The target was the bacterial UPF0102 protein DDZ40_03810.

Target sequence: MVPDKRLTGQEGEDRAAIVLKKEGYRIIATNFRSPFGEIDIIAEEDGCLVFVEVKRRKGRTFGTSFEAIDARKKRHIIRSAQVYLKTNRSLGRRVRFDVVGIDGDEVRLIRHAFGEEKG

Starting nanobody, numbered sequentially along the chain: QVQLQESGGGLVQPGGSLRLSCAASGSILSTDFVGWYRQAPGKQREPVAISIDEDDIGYAEPVKGRFTISRDNAQNKVYLQMNSLKPEDTAVYYCWLYNDAEGSNSWGQGTQVTVSS

Predicted starting complex, target first:
């Protein structure tokens, strides 16, 4: 138990991957980089290709929600996913965007955290 | 199938510039993805610059501010202007096009860029 240690981004991603595997996800890639940004985890669940953002909470804020990823960040994740899909022959597959939130020792998975928004 | 042909690579000193060109054998639509990837020895091919359309362009962090992708859809050309070159930019550079009409990727053969004293 390491309740008082601050996690690095990589440590958070490693813990998220462990939770995702326990939830039935198969990890395909981590830290996928594109010219538009990074995708923390790419996984598969039940035939669905899942792009996962790992969020770390910095303590309490007003009504903080893991679904509350700002629009610019969502757009960068969606663009990076499009690059992945086109270059990895994954077009036509069902896709989903999930969030894994890390708050100290607690890890929470939010399925279908966001989708493509009209910009 | 669209064919891609790169040119403009070569040997250059640190701090120098090169302009890569990519000629496509068919039409480049304004909504096609175009880009430049690079592969250094012992590494996987990585994206350097991608244009989703004429106004939506991304750059990998190591090249941001130094490299500029552009496209000339009327002439079926894609360019990469590389300024302030560093030894770590040494790689084979590949032109990439996602052809929306065919649902397929096209890659050029690559052009070597070597940045060395």
């Amino acid at each position: 138990m390491v309740p008082d240690k601050r996690l690095t981004g990589q440590e958070g991603e490693d813990r998220a991957a462990i939770v995702l595997k326990k939830e039935g996800y198969r990890i395909i890639a981590t830290n996928f980089r594109s010219p538009f940004g990074e995708i923390d985890i790419i996984a598969e669940e039940d035939g669905c290709l899942v792009f996962v953002e790992v969020k770390r909470r910095k303590g309490r804020t007003f009504g903080t929600s893991f679904e509350a990823i700002d629009a610019r960040k969502k757009r960068h994740i969606i663009r990076s996913a499009q690059v992945y899909l086109k270059t990895n022959r994954s077009l036509g597959r069902r896709v989903r965007f999930d969030v894994v939130g890390i708050d100290g020792d607690e890890v929470r998975l939010i399925r279908h955290a966001f989708g493509e928004e009209k910009g | 199938q669209v064919q891609l042909q790169e040119s403009g690579g070569g040997l250059v000193q640190p701090g120098g510039s090169l302009r890569l060109s990519c000629a496509a054998s068919g039409s480049i639509l304004s909504t096609d993805f175009v880009g430049w990837y690079r592969q250094a020895p012992g590494k996987q091919r990585e994206p350097v610059a991608i244009s989703i359309d004429e106004d939506d362009i991304g750059y990998a962090e190591p090249v941001k501010g130094r490299f500029t992708i552009s496209r000339d859809n009327a002439q079926n050309k894609v360019y990469l202007q590389m300024n302030s070159l560093k030894p770590e930019d040494t790689a084979v550079y590949y032109c990439w096009l996602y052809n929306d009409a065919e649902g397929s990727n096209s890659w050029g053969q690559g052009t070597q860029v070597t940045v060395s004293s």

All structures were modelled, and every effect on binding is a prediction drawn from them, not a measurement.

## Step 1: position 57

Ile57→Phe, in the binder's CDR2, made no appreciable difference to predicted binding. Isoleucine only grazed Phe36 in a target loop, and the larger aromatic side chain did the same, suggesting a peripheral position. The starting design remained the current lead.

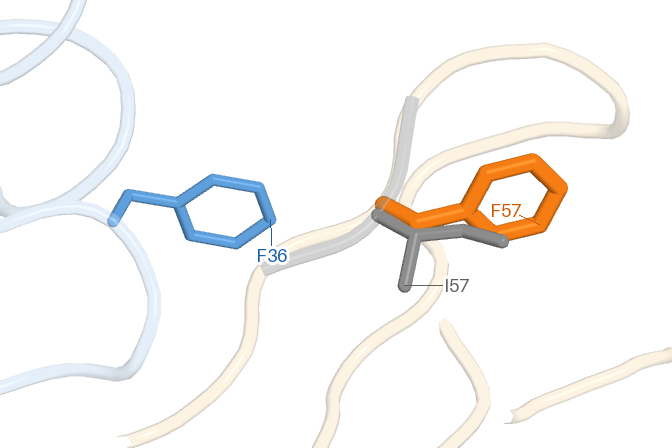
Ile57→Phe beside target Phe36, with the old side chain gray, the new one orange and target residues blue. These views use one predicted model apiece and draw its polar contacts as dashes; the text goes by what most predictions agree on, which may be fewer bonds.

## Step 2: positions 98 and 103

When the binder took on Tyr98→Phe and Gly103→Arg in CDR3, the result was an improvement in predicted binding. Phe98 kept the tyrosine's contact with target Lys86 and also reached target Leu91. Arg103 lay against that leucine too, where glycine had made no stable contact. Covering this nonpolar side chain may have helped, although the step did not separate the edits. Both were carried forward.

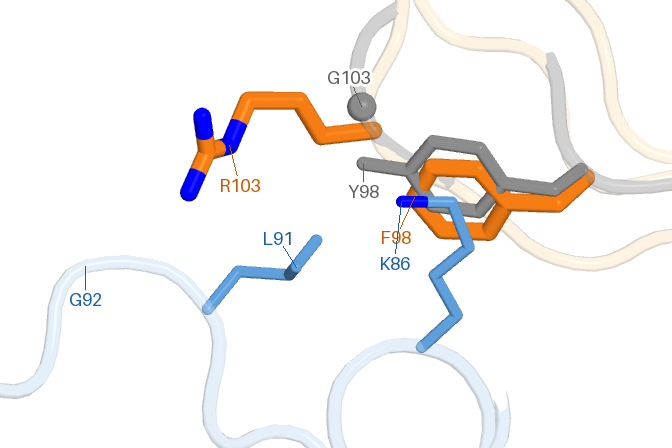
Tyr98→Phe and Gly103→Arg with target Lys86, Leu91 and Gly92.

## Step 3: positions 57 and 58

Ile57→Phe and Gly58→Tyr were tried together in CDR2; modelled binding dropped sharply. Both original residues had lightly brushed target Phe36, and Gly58 also Pro35, but the variant could not be placed reliably on the target. Since Phe57 alone had been tolerated, the likelier cause was a tyrosine crowding the target loop. The edits were discarded.

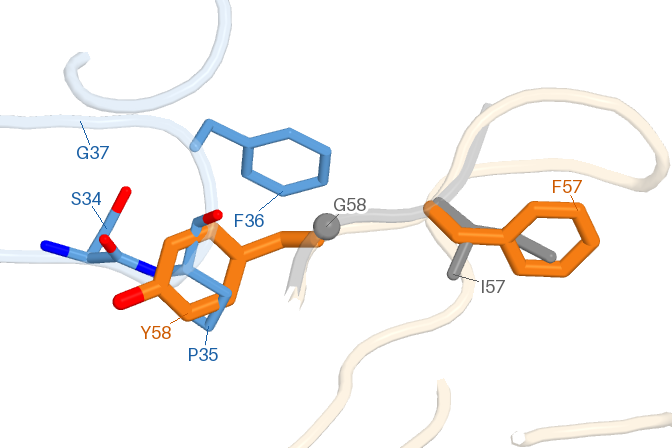
Gly58→Tyr and Ile57→Phe, superimposed on the earlier pose, with target Ser34, Pro35, Phe36 and Gly37.

## Step 4: position 103

Arg103→Asn left the binder's predicted affinity about the same. The shorter, neutral asparagine rested against target Leu91 as arginine had, so neither length nor positive charge appeared necessary. The current lead kept Arg103.

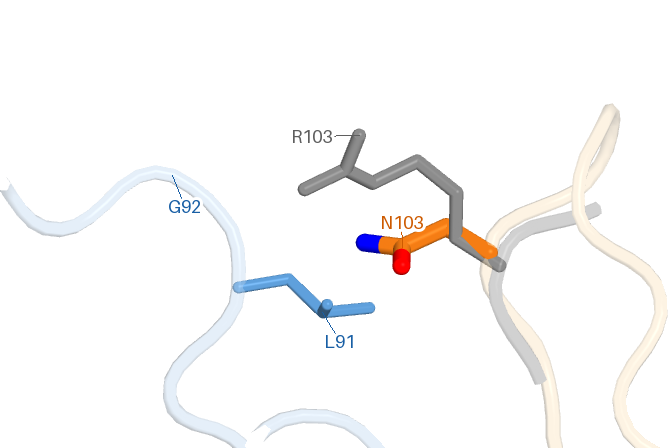
Arg103→Asn with target Leu91 and Gly92.

## Step 5: positions 58 and 96

With Gly58→Ile in CDR2 and Trp96→Tyr in CDR3, the result was a large loss of predicted binding. Gly58 had skirted target Pro35 and Phe36, and Trp96 had leaned on target Thr87; the variant had no dependable binding orientation. Crowding by isoleucine, the smaller ring at 96, or both could have been responsible. Neither edit was kept.

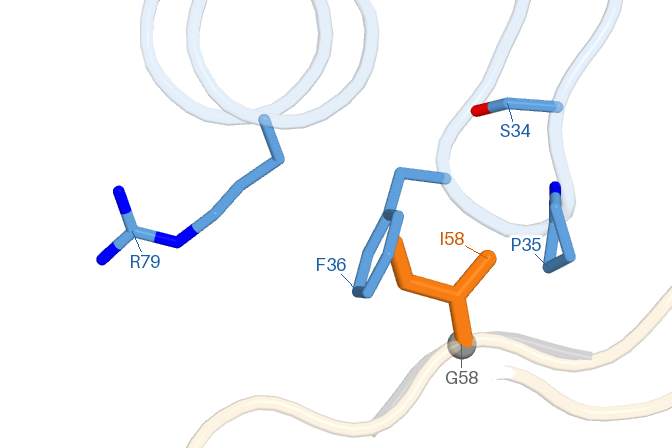
Gly58→Ile, superimposed on the earlier pose, with target Ser34, Pro35, Phe36 and Arg79.

## Step 6: position 98

Phe98→Leu was tried in the binder, and computed binding fell steeply. The ring had spanned target Lys86 and Leu91, whereas leucine yielded no trustworthy complex. Nonpolar character alone was evidently insufficient, perhaps because the branched side chain fitted poorly beside the lysine. Phe98 stayed.

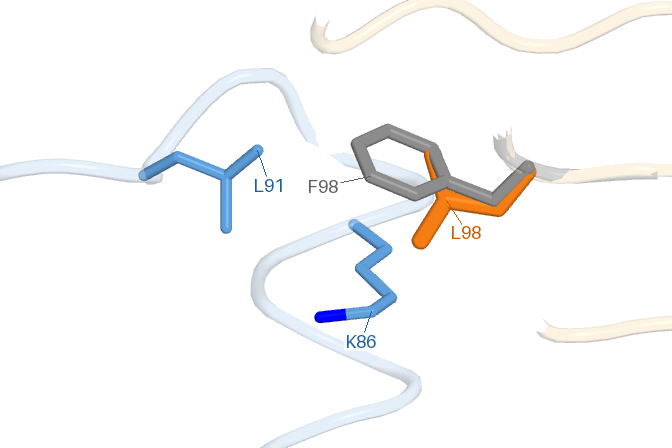
Phe98→Leu, superimposed on the earlier pose, with target Lys86 and Leu91.

## Step 7: position 56

Asp56→Asn in CDR2 left the binder predicted to bind about as well as before. In the current lead, aspartate formed salt bridges with target Arg75 and Arg79. Asparagine gave these up but hydrogen-bonded to Arg79 and still lay against it. The charge pairing thus seemed to contribute little, as is common for exposed salt bridges. The edit was not adopted.

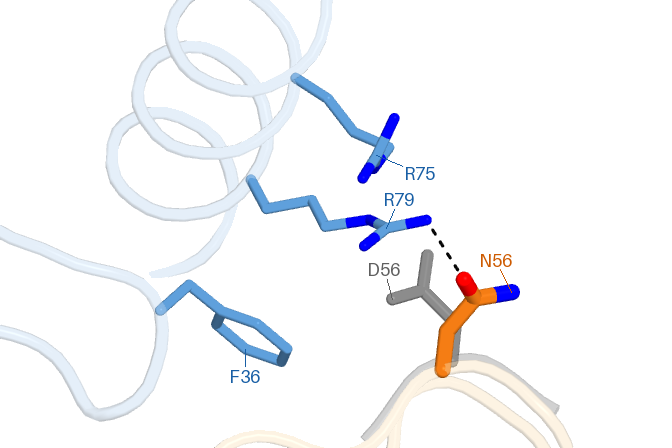
Asp56→Asn with target Phe36, Arg75 and Arg79.

## Step 8: position 33

When the binder took on Phe33→Gln in CDR1, the result was a large loss of predicted binding. Phenylalanine had rested on Gln82 and Lys86 in a target helix; glutamine instead hydrogen-bonded to Lys86. Binder Trp96 gained contact with Lys86 but lost Thr87. The new bond apparently did not compensate for this altered packing, and the edit was rejected.

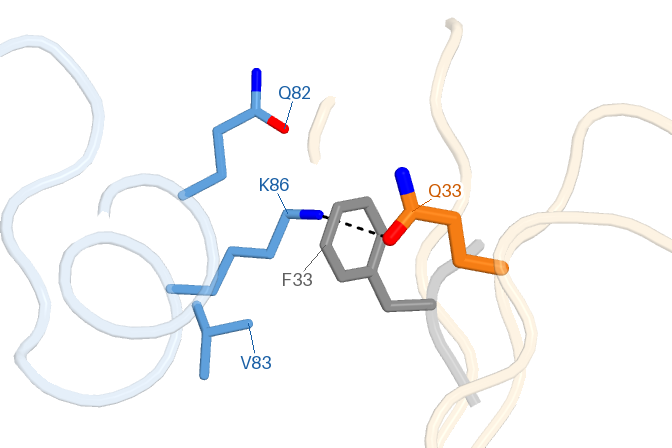
Phe33→Gln with target Gln82, Val83 and Lys86.

## Step 9: position 33

Phe33→Ser was tried next; modelled binding rose. Like glutamine, serine exchanged the ring's contacts with target Gln82 and Lys86 for a hydrogen bond to Lys86. This time, binder Trp96 reached Lys86 while keeping Thr87. A short polar side chain may therefore have engaged the lysine while leaving the tryptophan room to settle. Ser33 joined the current lead.

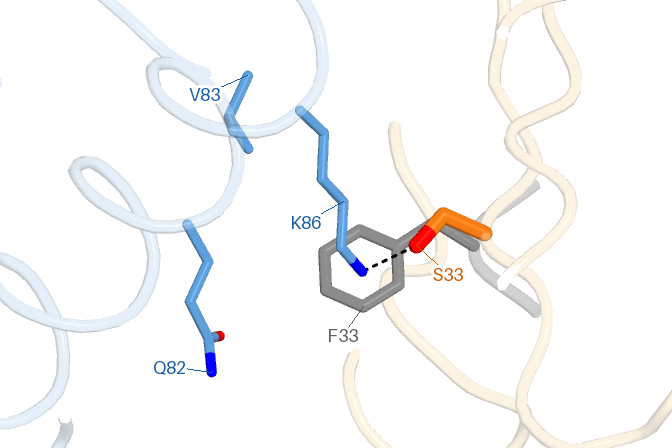
Phe33→Ser with target Gln82, Val83 and Lys86.

## Step 10: positions 57 and 58

Ile57→Asn with Gly58→Met made the binder's predicted binding far weaker. The original pair had only skimmed the target's Pro35–Phe36 loop, yet the variant found no reliable placement. This again suggested little room at 58, even for a flexible side chain, though an effect of Asn57 could not be excluded. Both edits were dropped.

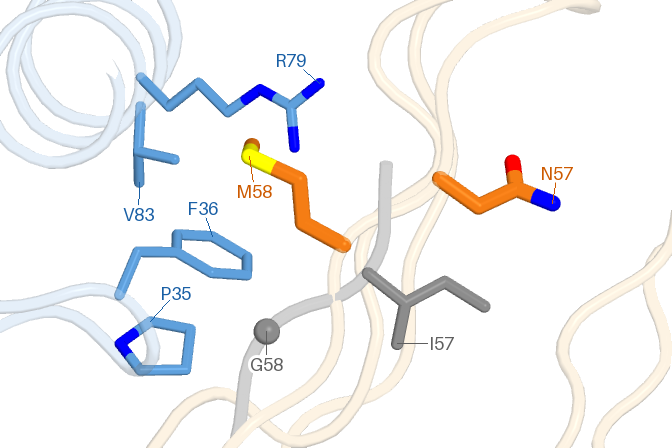
Gly58→Met and Ile57→Asn with target Pro35, Phe36, Arg79 and Val83.

## Step 11: positions 52 and 56

With Ile52→Leu and Asp56→Lys in CDR2, the result was better predicted binding. Leu52 preserved isoleucine's contacts with target Phe36 and Arg79 and extended to Gln82. Lys56 lost the salt bridge to Arg79 but remained against it, presumably through its hydrocarbon stem. Close fit seemed to matter more here than opposite charges, although neither edit could be credited individually. Both entered the current lead.

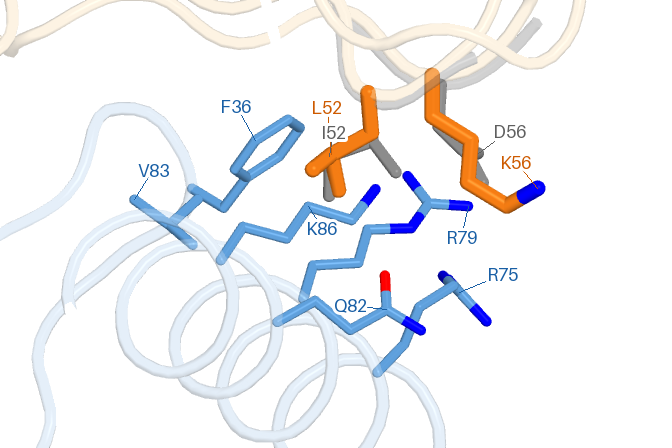
Ile52→Leu and Asp56→Lys with target Phe36, Arg75, Arg79, Gln82, Val83 and Lys86.

## Step 12: positions 33 and 103

Ser33→Glu and Arg103→Met were tried in the binder, and computed binding dropped heavily. Ser33 had hydrogen-bonded to target Lys86 and Arg103 had touched target Leu91; no credible complex emerged after the edits. Glutamate was the stronger suspect, despite a charge complementary to lysine, because the similarly sized glutamine had fared badly and position 103 had tolerated replacement. Neither edit was retained.

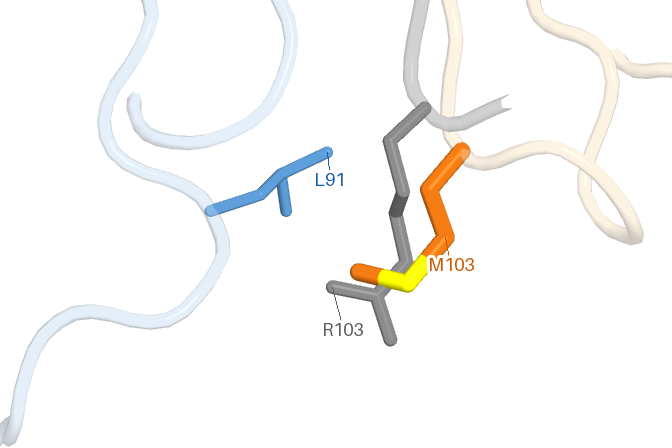
Arg103→Met with target Leu91.

## Step 13: position 58

Gly58→Thr alone made the binder's predicted binding much worse. Glycine had sat at the edge of target Pro35 and Phe36, and with threonine the binding orientation became uncertain. Even a modest side chain may have obstructed the loop's approach or disturbed a backbone shape that glycine permits. Gly58 stayed.

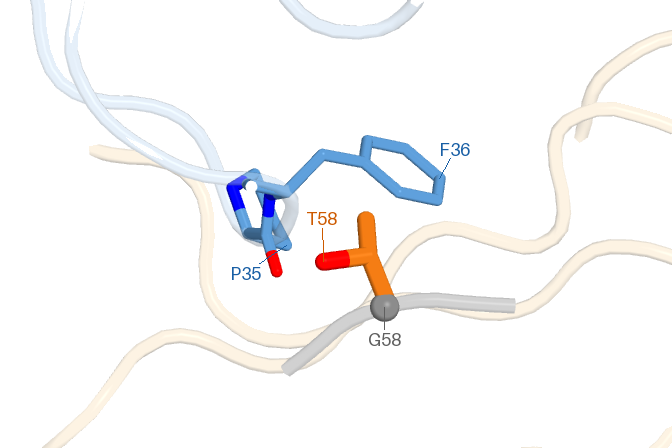
Gly58→Thr, superimposed on the earlier pose, with target Pro35 and Phe36.

## Step 14: position 98

When the binder took on Phe98→Asn, the result was essentially no change in predicted binding. Asparagine lost target Leu91 but stayed against Lys86 and hydrogen-bonded to it, while binder Leu52 also reached that lysine. These gains may have offset the missing ring, and leucine at 98 could not have offered such a side-chain bond. The current lead kept Phe98.

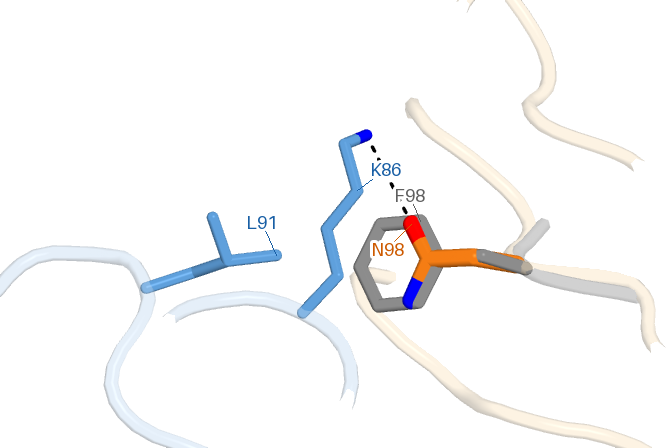
Phe98→Asn with target Lys86 and Leu91.

## Step 15: positions 57 and 59

Ile57→Val and Tyr59→Met were tried in CDR2; modelled binding held steady. Valine grazed target Phe36 just as isoleucine had. Met59 preserved tyrosine's hydrogen bond to target Pro35, which joined the two backbones and so did not need the ring. The edits were not carried forward.

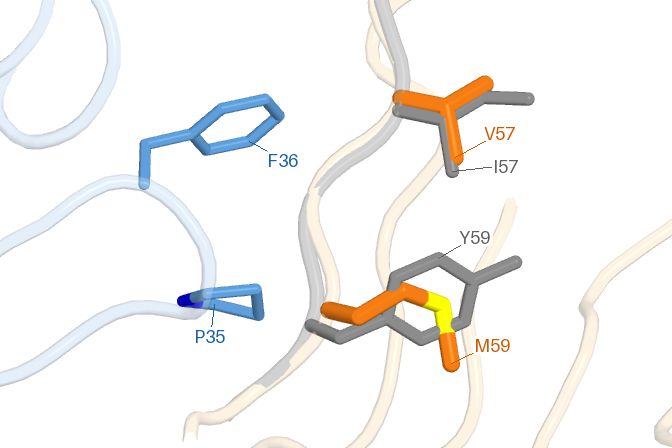
Tyr59→Met and Ile57→Val with target Pro35 and Phe36.

## Step 16: positions 58 and 59

Gly58→Phe with Tyr59→Met greatly weakened the binder's predicted binding. Gly58 had lain near target Pro35 and Phe36, next to the backbone bond from Tyr59 to Pro35, but the variant could not be positioned with confidence. Met59 had just been tolerated, which pointed to the bulk added at 58. Both edits were discarded.

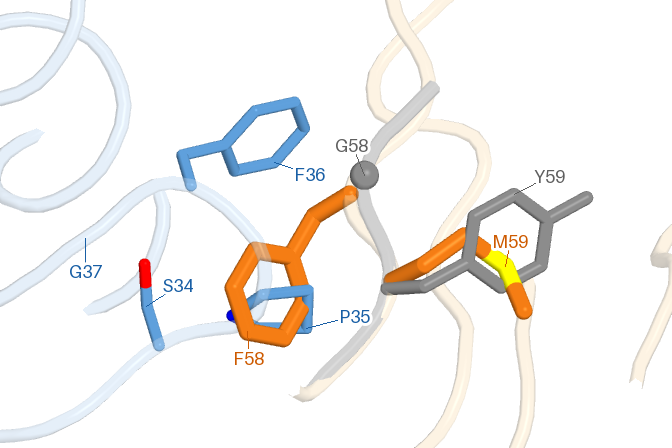
Gly58→Phe and Tyr59→Met, superimposed on the earlier pose, with target Ser34, Pro35, Phe36 and Gly37.

## Step 17: position 103

With the binder reversion Arg103→Gly, the result was little change in predicted binding, although the position lost its contact with target Leu91. That contact therefore appeared dispensable. This suggested that Tyr98→Phe had supplied the gain in step 2, though other positions had changed since. Arg103 remained in the current lead.

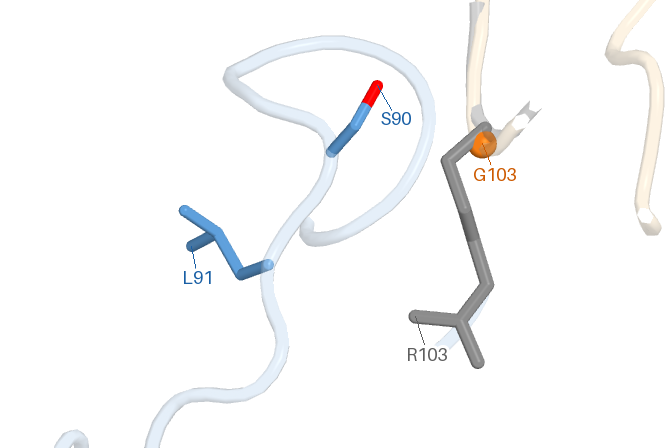
Arg103→Gly with target Ser90 and Leu91.

## Step 18: positions 52 and 57

Leu52→Trp and Ile57→Tyr were tried in CDR2, and computed binding fell substantially. Tryptophan kept leucine's contacts with target Phe36, Arg79 and Gln82 and added Val83 and Lys86. Tyr57, like isoleucine, only brushed Phe36, and binder Tyr37 newly met target Thr87. These broader contacts did not explain the loss; strain from the bulky tryptophan was possible but was not tested separately. The edits were rejected.

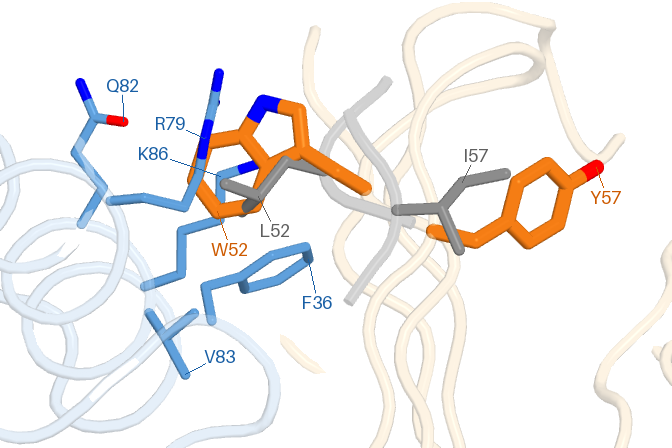
Leu52→Trp and Ile57→Tyr with target Phe36, Arg79, Gln82, Val83 and Lys86.

## Final design and target preferences

The best design overall came from step 11 and carried Phe33→Ser, Ile52→Leu, Asp56→Lys, Tyr98→Phe and Gly103→Arg. It was predicted to bind far better than the starting nanobody, with a confidently modelled interface.

Final sequence: QVQLQESGGGLVQPGGSLRLSCAASGSILSTDSVGWYRQAPGKQREPVAISLDEDKIGYAEPVKGRFTISRDNAQNKVYLQMNSLKPEDTAVYYCWLFNDAERSNSWGQGTQVTVSS

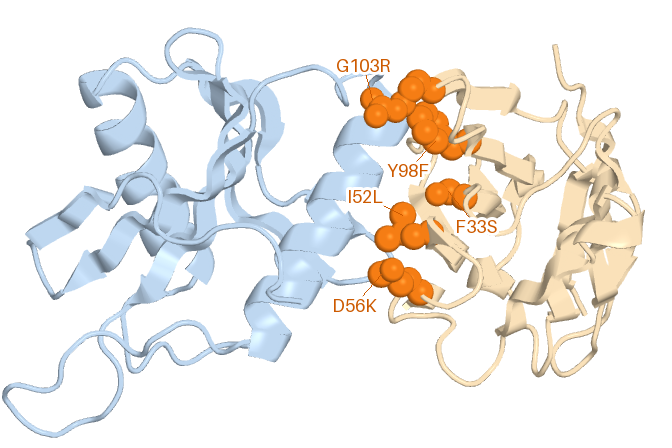
The whole final complex, with the target pale blue, the binder pale orange and side chains that differ from the start as orange spheres.

At the target's Pro35–Phe36 loop, the predictions favored a close approach with glycine at binder position 58. Framework Pro47 and CDR2 Ile50, neither of them varied, supplied nonpolar contact with Pro35, and Ile50 also met Phe36 and Val83. Binder position 59 contributed a backbone hydrogen bond with either tyrosine or methionine, and 57 accepted phenylalanine or valine.

Along the target helix, the predictions favored a medium-sized nonpolar residue at binder position 52, as in the Leu52 and Lys56 pairing, with no need for an acid opposite Arg79. Target Lys86 was best served by a short hydrogen-bonding serine at 33, alongside phenylalanine or asparagine at 98. Binder Trp96 covered Lys86 and Thr87, and the unedited Asn105 hydrogen-bonded to the Lys86 backbone. Contact from binder position 103 to target Leu91 appeared optional.

The predictions argued against every replacement tried for binder Gly58, and against glutamine at 33 and leucine at 98. Glutamate at 33, tryptophan at 52 and tyrosine at 96 also warranted caution, although each was tested only alongside another edit.